Side-chain changes in a minibinder against a Vallitalea beta-lactamase

Target, a beta-lactamase from Vallitalea: MRKYFVLVMMIVIMVTPGCSAKKDEYIYKLDIDNEVNIDDSLTIKEIKKGVLVVNHKFPWDGNSMIIEMKNGEIALIDTPYENEATRKIIEWVRERAGQEVKFIEINTGFHFDNLGGNKYLAEQDIKIIGTSKTVNMVKERGEDARKLFLDWLKDPELKKYYDVYTKLEYIEPTEIVNIDIDEEMEIVFGDEKLVLYYPQESHSPDNIVVYYPSKKVLFGGCMVKSAESENLGNTADANIMGWSESIKKLKRKYSEKSVDVIVPGHGEVGDYSLLENTENLLEQ

Starting minibinder: SSDLRERVRNATDPEAFELLFEVLKQVQALSGGAEAGTPEGRQRRFQMMRDAFDAAQSHPNNRKAMRDLKRLIRIVGITKEDREHFNELAKEYQ

Backbone model:
Amino acid sequence: MRKYFVLVMMIVIMVTPGCSAKKDEYIYKLDIDNEVNIDDSLTIKEIKKGVLVVNHKFPWDGNSMIIEMKNGEIALIDTPYENEATRKIIEWVRERAGQEVKFIEINTGFHFDNLGGNKYLAEQDIKIIGTSKTVNMVKERGEDARKLFLDWLKDPELKKYYDVYTKLEYIEPTEIVNIDIDEEMEIVFGDEKLVLYYPQESHSPDNIVVYYPSKKVLFGGCMVKSAESENLGNTADANIMGWSESIKKLKRKYSEKSVDVIVPGHGEVGDYSLLENTENLLEQ
Amino acid sequence: SSDLRERVRNATDPEAFELLFEVLKQVQALSGGAEAGTPEGRQRRFQMMRDAFDAAQSHPNNRKAMRDLKRLIRIVGITKEDREHFNELAKEYQ
């Protein structure tokens, strides 16, 4: 029989969180008076304190989002269509939040309205989070998606857009994550977080949504249509039945009380009713 | 085409929907190209839709296939002109 008593002096290293900062109201550096026009094609709108929607027309409109986290980090959700607009947004943020501010990008899809600015972001050493499904879609369908844009831009009056999209590079996410059907992933920003969710195939095989609990903002991206939408728009990569089911899953996951604002991939920001409106378009 | 008609005729309900949806995707892609406003381009898209309606009519569950095709015309981002022409074409079926 082995019986021994070992007196183990356990040195507990107690790490207390830094409590030097006040727990009062955070002062937002990106606070704007409703709207800023960067140029004729690029606008920034405040939808909540610390939450800004970027609309880029190139030539179709598309939404991306800027979140100033209370820890001073900047979350970016999607990009403008291409690198010059993305550069202007990054510079606009740095002028206000400081040249050393940390950015984290999240791509919600593989189309240029989701990731067309990734080359500039990568050149700035900005971390780009995206799913393995998005990486696969770039490889499998990226050139077909480009070709569709180019086909729609052959009018001589649209040459400036055509020339940009012809040369635009697909730069993959620098940090690739796996989010399978009905799974979510959290990205932590101090005491705050973003929640990435993949219901299933929808507008494209890879689309995710991003929820910001602190402000009750859902970035629906291309999965969610604006209230003024009359049809589903670009359906080249869509799964209609999966998209309808994805909206049903969003409605089960997020109650009306948990979502104040929904940002669609295109068009005007709306409330929770954008989910019902999108479902109605899909099921007409 | 006779190939589309045969494939839709032999498809399950979900497979038939996807085959008809592929036609609408091709129509959408062609509606923005350089030939979109030419007589030849319009005739091509119209014939593609006639083939889709013929195929939907041949399906064992043709009421659903036809309803699905009319729904796709409403929800897919095609031009207003094309939608109007395709709705007129639909009147020739049932």

All structures and binding effects described here were computed, and confirming them would take experiments.

1. The predicted effect of F17A + A29V on target engagement was a large reduction relative to the parent, the starting design. In the binder's second helix, Phe17 had rested against target Ile240, while Ala29 had grazed target Leu148 and Trp152. The mutant could not be placed reliably. Alanine may have removed useful hydrophobic surface, or branched valine may have suited the helix poorly.

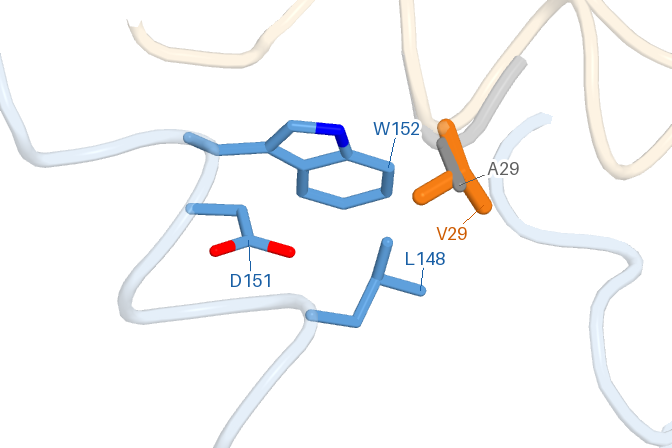
A29V overlaid on the parent's pose near target Leu148, Asp151 and Trp152, with the old side chain gray, the new one orange and target residues blue. Throughout, dashed lines are the polar contacts of just the one model drawn; the discussion ignores those that don't recur across predictions.

2. The bottom line on I75R + V76A was much poorer predicted binding. Ile75, in the binder's fourth helix, had contacted target Leu232 and Gln284 and shared a backbone hydrogen bond with Leu232. Binder loop residue Val76 had only brushed target Asn231 and Thr235. No dependable binding mode emerged. A charge beside Leu232 was a plausible cause, though the smaller side chain at 76 could have contributed.

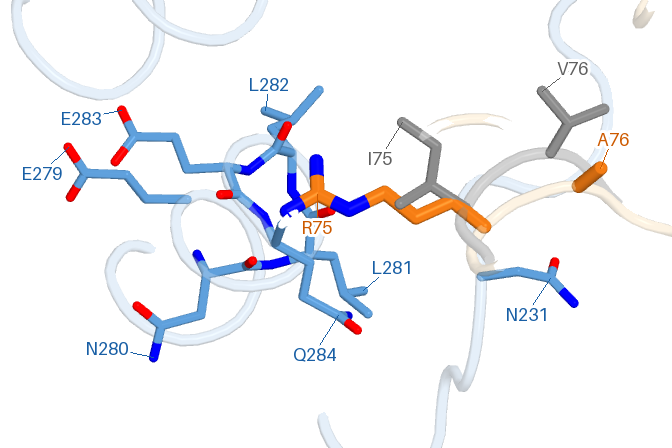
I75R + V76A overlaid on the parent's pose near target Asn231 and Glu279 through Gln284.

3. With G32T + R74L, the binder's modelled hold on the target loosened greatly. Gly32, in its second helix, had skimmed target Asp151 and Trp152, and Arg74, in its fourth, had hydrogen-bonded to the backbone of target Gln284. Leucine's side chain cannot donate such a bond, but the mutant's position was uncertain and neither change could be singled out.

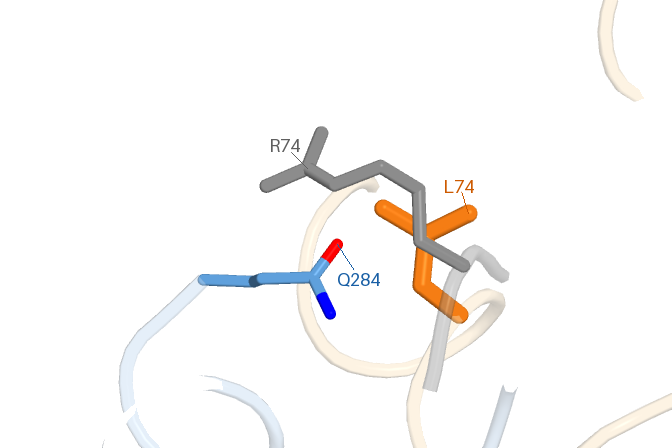
R74L overlaid on the parent's pose beside target Gln284.

4. G77L was worth a look because it severely impaired predicted binding. Gly77 sat in a binder loop, just within reach of target Asn231 and Gly233, and replacing it left no convincing complex. The loop probably needed glycine's small size or its ability to adopt unusual backbone angles.

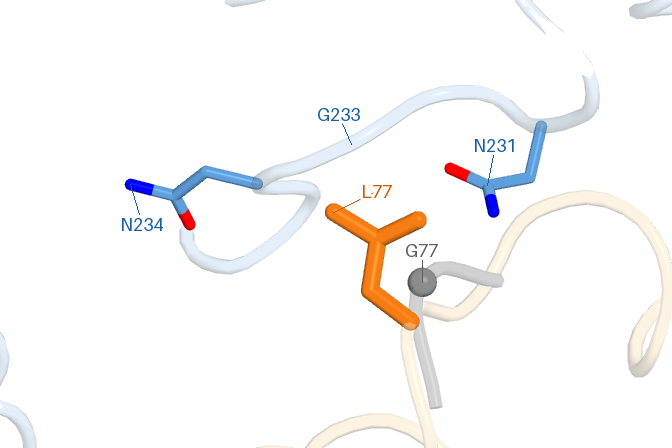
G77L overlaid on the parent's pose near target Asn231, Gly233 and Asn234.

5. The computed effect of Q28V on engagement was a steep drop from the parent. From the binder's second helix, Gln28 had hydrogen-bonded to target Thr235 and the backbone of target Gly233. Valine's short, nonpolar side chain can make neither bond, which may explain why no clear binding mode remained.

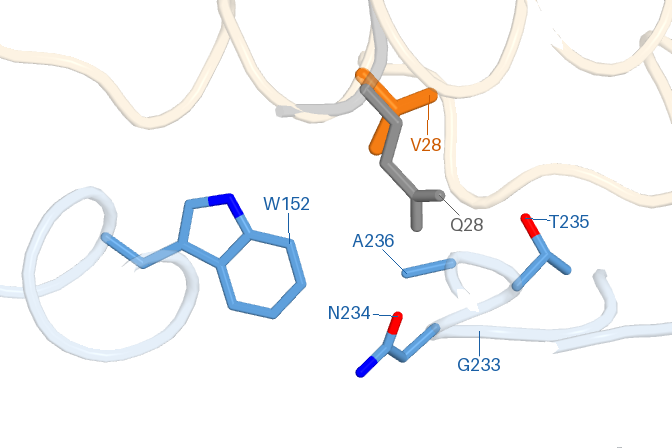
Q28V overlaid on the parent's pose near target Trp152 and Gly233 through Ala236.

6. For F17W + F21Q, the upshot was far poorer predicted binding. One helical turn apart, the binder's two phenylalanines had both met target Ile240, with Phe21 also covering target Thr235 and Ala238. The mutant's placement was unresolved. Polar glutamine may have spoiled this hydrophobic patch, or tryptophan may have crowded it.

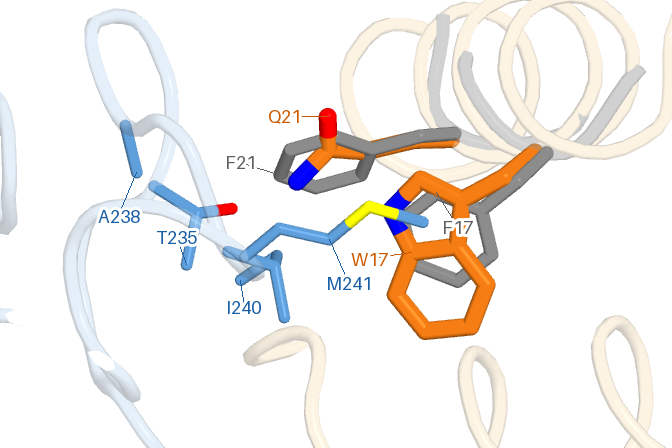
F17W + F21Q overlaid on the parent's pose near target Thr235, Ala238, Ile240 and Met241.

7. With G32L + I75Y, the predicted hold became much looser. Both changes added bulk to the binder, one near target Asp151 and Trp152, the other against target Leu232 and Gln284. Tyrosine might have been too large for the space isoleucine occupied, but without a trustworthy complex the cause stayed open.

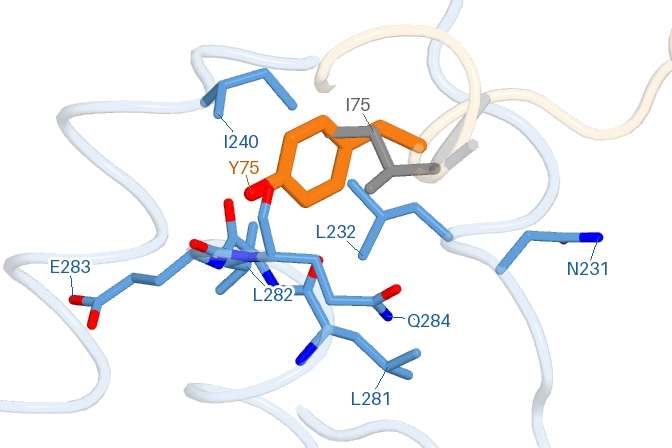
I75Y overlaid on the parent's pose near target Leu232, Ile240 and Gln284.

8. F21L + R83Y deserved attention because it sharply weakened computed binding. Leucine kept binder position 21 hydrophobic but lacked the ring that had spanned target Thr235, Ala238 and Ile240. Arg83, in the binder's fifth helix, had only a glancing contact with target Asn231. No reliable arrangement was found, and either the lost ring or the new tyrosine could have been responsible.

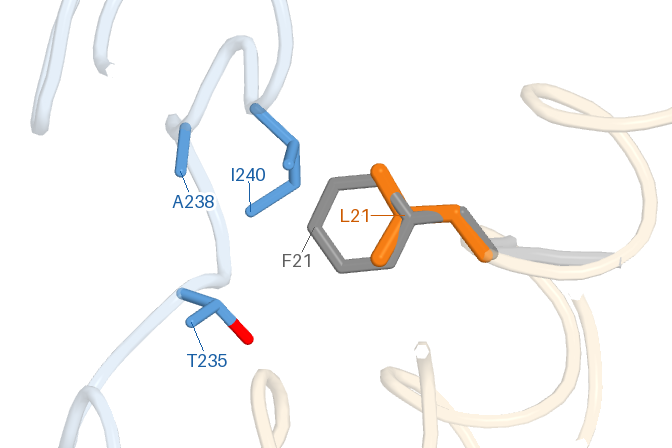
F21L overlaid on the parent's pose near target Thr235, Ala238 and Ile240.

9. The effect of I75W on predicted engagement was a large loss. The binder's isoleucine had fitted against target Leu232 and Gln284, whereas tryptophan gave no credible fit. Alongside the arginine and tyrosine mutants, this single change suggested limited room, with larger side chains perhaps prying apart the backbone hydrogen bond to Leu232.

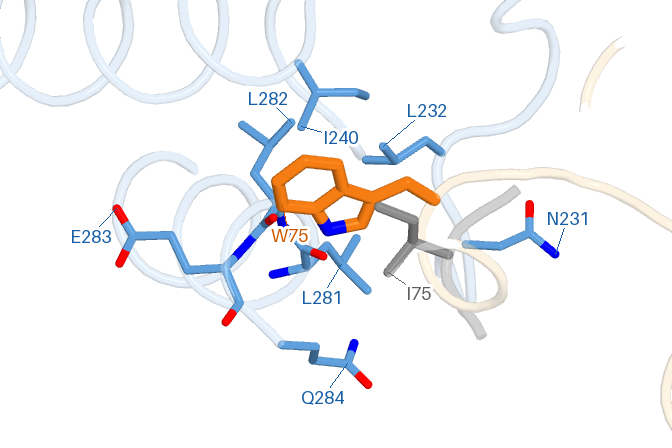
I75W overlaid on the parent's pose near target Leu232, Ile240 and Gln284.

10. The bottom line on Q28E was far weaker modelled binding. Glutamate is nearly the same shape as binder Gln28, yet the mutant had no well-defined position. Its negatively charged carboxylate lacks the amide's hydrogen-bond donor. Together with Q28V, this suggested that target Gly233 and Thr235 needed a partner able to donate a hydrogen bond.

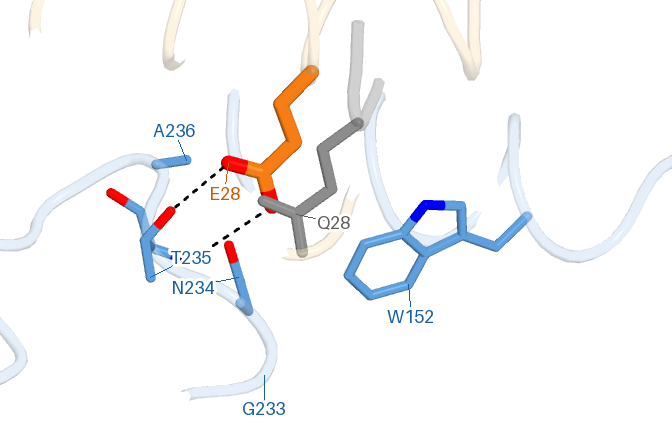
Q28E with target Trp152 and Gly233 through Ala236.

11. With F17L + A34D, the predicted hold was essentially unchanged. Binder Leu17 kept the contact with target Ile240 and added Met241. In a binder loop, Asp34 lay against target Lys154 as alanine had, and also formed a salt bridge with it. Binder Pro14 and Glu18 newly met target Met241, and binder Lys25 reached target Thr235. These extra contacts brought no clear gain, and the parent was retained.

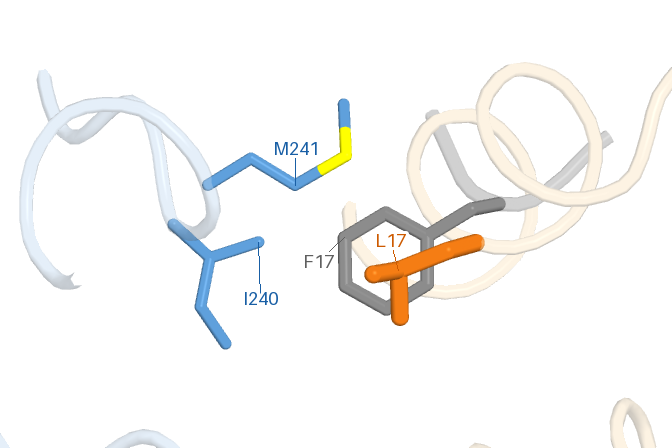
F17L with target Ile240 and Met241.

12. F17M + V76T merited a look because it impaired predicted binding. Binder Met17 leaned on target Met241 and gave up phenylalanine's contact with Ile240. Binder Thr76 brushed target Asn231 and Thr235 much as valine had. Since leucine had kept Ile240 in the previous mutant, losing that contact was a plausible cost, although the more polar threonine could also have mattered.

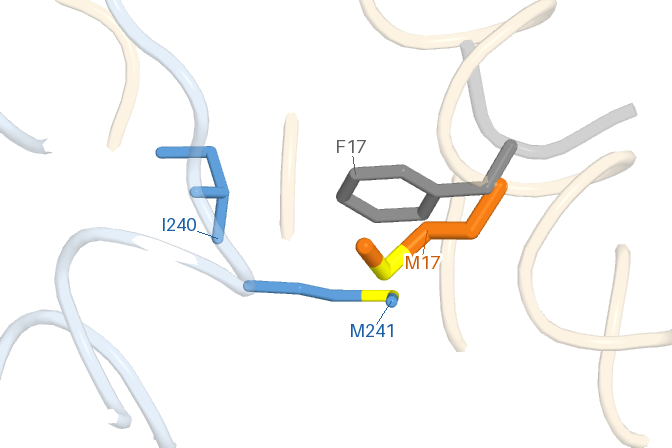
F17M with target Ile240 and Met241.

13. The modelled effect of A34G + R83Y on engagement was a major reduction. Glycine removed the binder methyl group beside target Lys154 and may have made the loop too flexible. Tyrosine again replaced the arginine near target Asn231. The complex was poorly defined, as in the earlier R83Y mutant, but neither change was tested alone.

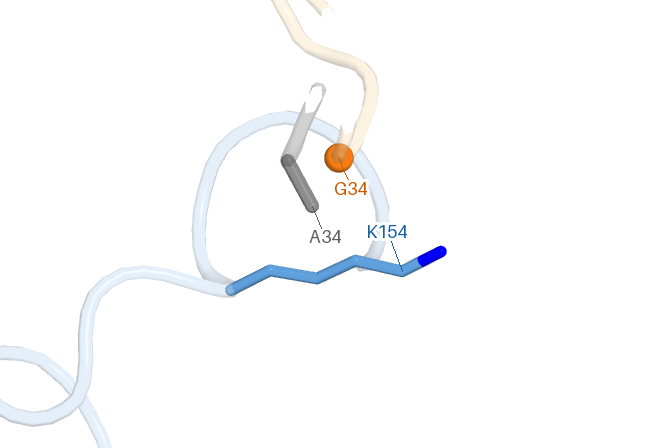
A34G overlaid on the parent's pose beside target Lys154.

14. For K25I, the result was much poorer predicted binding. Lys25, in the binder's second helix, had lain against target Ala236, and the mutant could not be positioned with confidence. A flexible chain with a water-compatible tip may have suited this spot better than a shorter, branched hydrophobe.

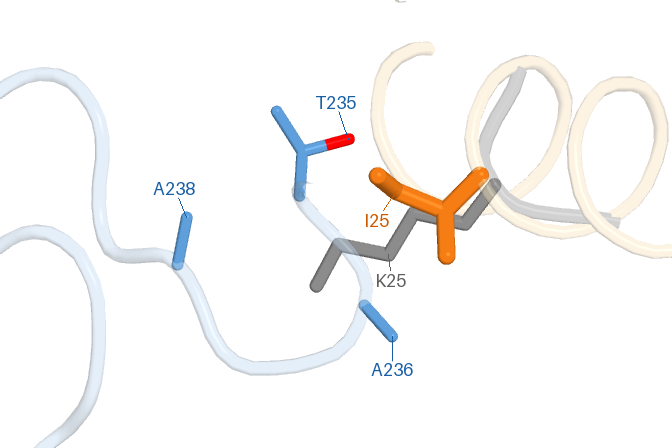
K25I overlaid on the parent's pose near target Thr235, Ala236 and Ala238.

15. With F21H + F53L, the computed hold slackened drastically. Histidine offered a smaller, more polar ring to target Thr235, Ala238 and Ile240. Phe53, in the binder's third helix, had no consistent target contact, so its replacement might have acted through the binder's fold. No dependable complex emerged, and the starting design remained the parent.

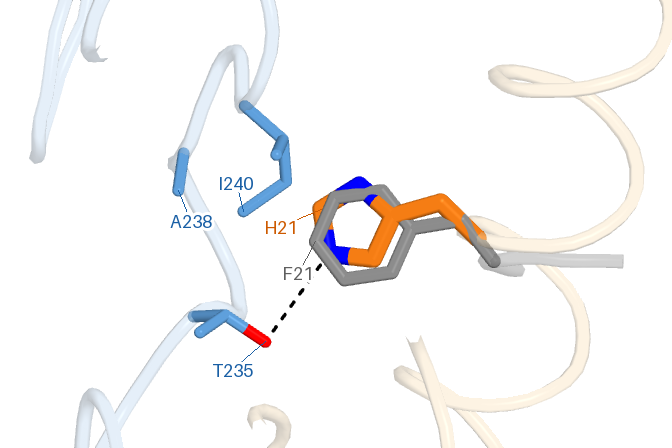
F21H with target Thr235, Ala238 and Ile240.

16. P14T + R83V was worth a look because it improved predicted binding. Position 14, in the binder's second helix, made no lasting target contact before or after, and binder Val83 lost arginine's faint contact with target Asn231. The contacts did not explain the gain, which may have arisen within the binder. Both changes were carried forward in the new parent.

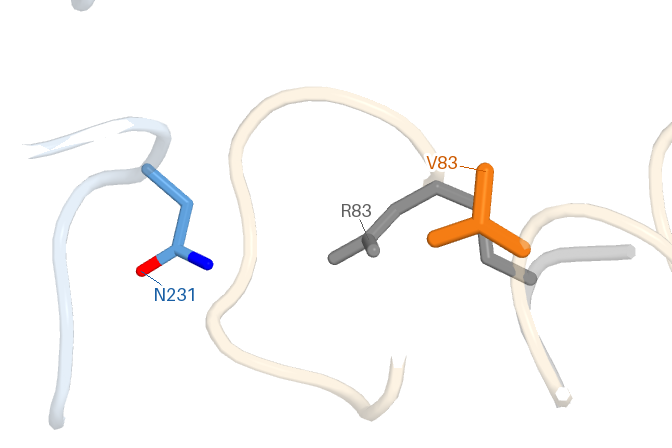
R83V with target Asn231.

17. The predicted effect of G32F on engagement was an improvement over that parent. Where glycine had only skimmed target Asp151 and Trp152, binder Phe32 settled against Trp152, and binder Phe17 also gained target Met241. Pairing two aromatic side chains probably buried additional nonpolar surface. Threonine and leucine at 32 lacked a ring, but their companion changes could equally have caused the earlier losses. G32F was kept.

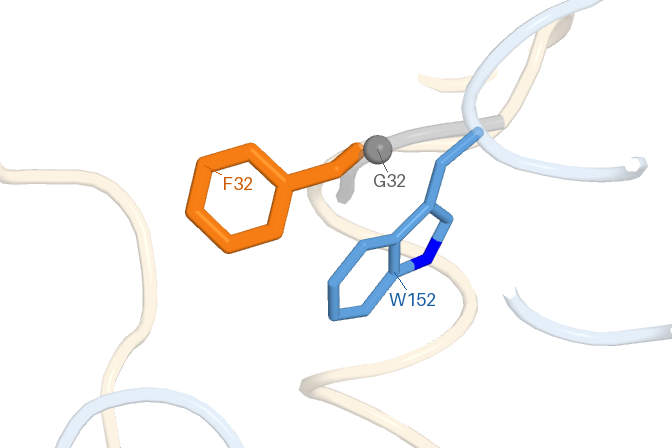
G32F with target Trp152.

The best design overall carried P14T + G32F + R83V. It had a confidently modelled interface and was predicted to bind far better than the start.

Final minibinder: SSDLRERVRNATDTEAFELLFEVLKQVQALSFGAEAGTPEGRQRRFQMMRDAFDAAQSHPNNRKAMRDLKRLIRIVGITKEDVEHFNELAKEYQ

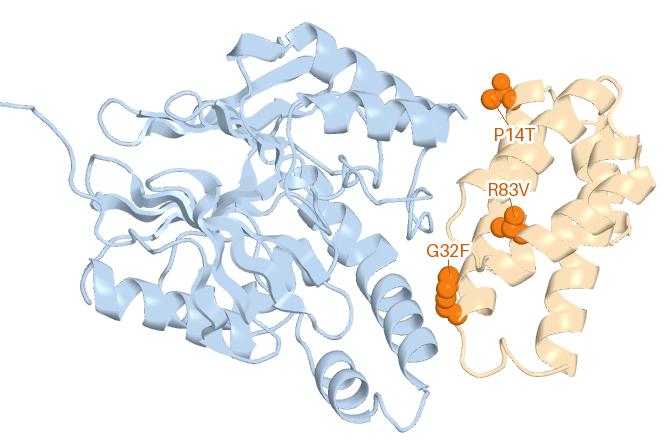
The whole final complex, with the target pale blue, the binder pale orange and the side chains from P14T + G32F + R83V as orange spheres.

The predictions favored a binder that met the target's loop around Leu232 to Ala238 with hydrogen bonds and flanked them with nonpolar contacts. On the binder's second helix, that meant an amide at 28 for target Gly233 and Thr235, lysine at 25 against target Ala236, and an aromatic ring at 32 against target Trp152. Binder Phe21 covered target Thr235, Ala238 and Ile240, and every mutant replacing it fared badly, though each carried a second change. Binder position 17 appeared to need a hydrophobe reaching target Ile240, with leucine tolerated alongside A34D.

On the binder's fourth helix, the favored design kept isoleucine at 75 against target Leu232, and arginines at 71 and 74 bonded to the target backbone at Leu282 and Gln284. It also placed binder Ala34 against target Lys154 and formed a salt bridge from binder Lys80 to target Glu230.

The clearest changes to avoid, each predicted to be very costly alone, were tryptophan at binder position 75, leucine for Gly77, isoleucine for Lys25, and valine or glutamate for Gln28. A lightly contacting glycine was no guarantee of spare room: the predictions welcomed phenylalanine at 32 but favored keeping glycine at 77.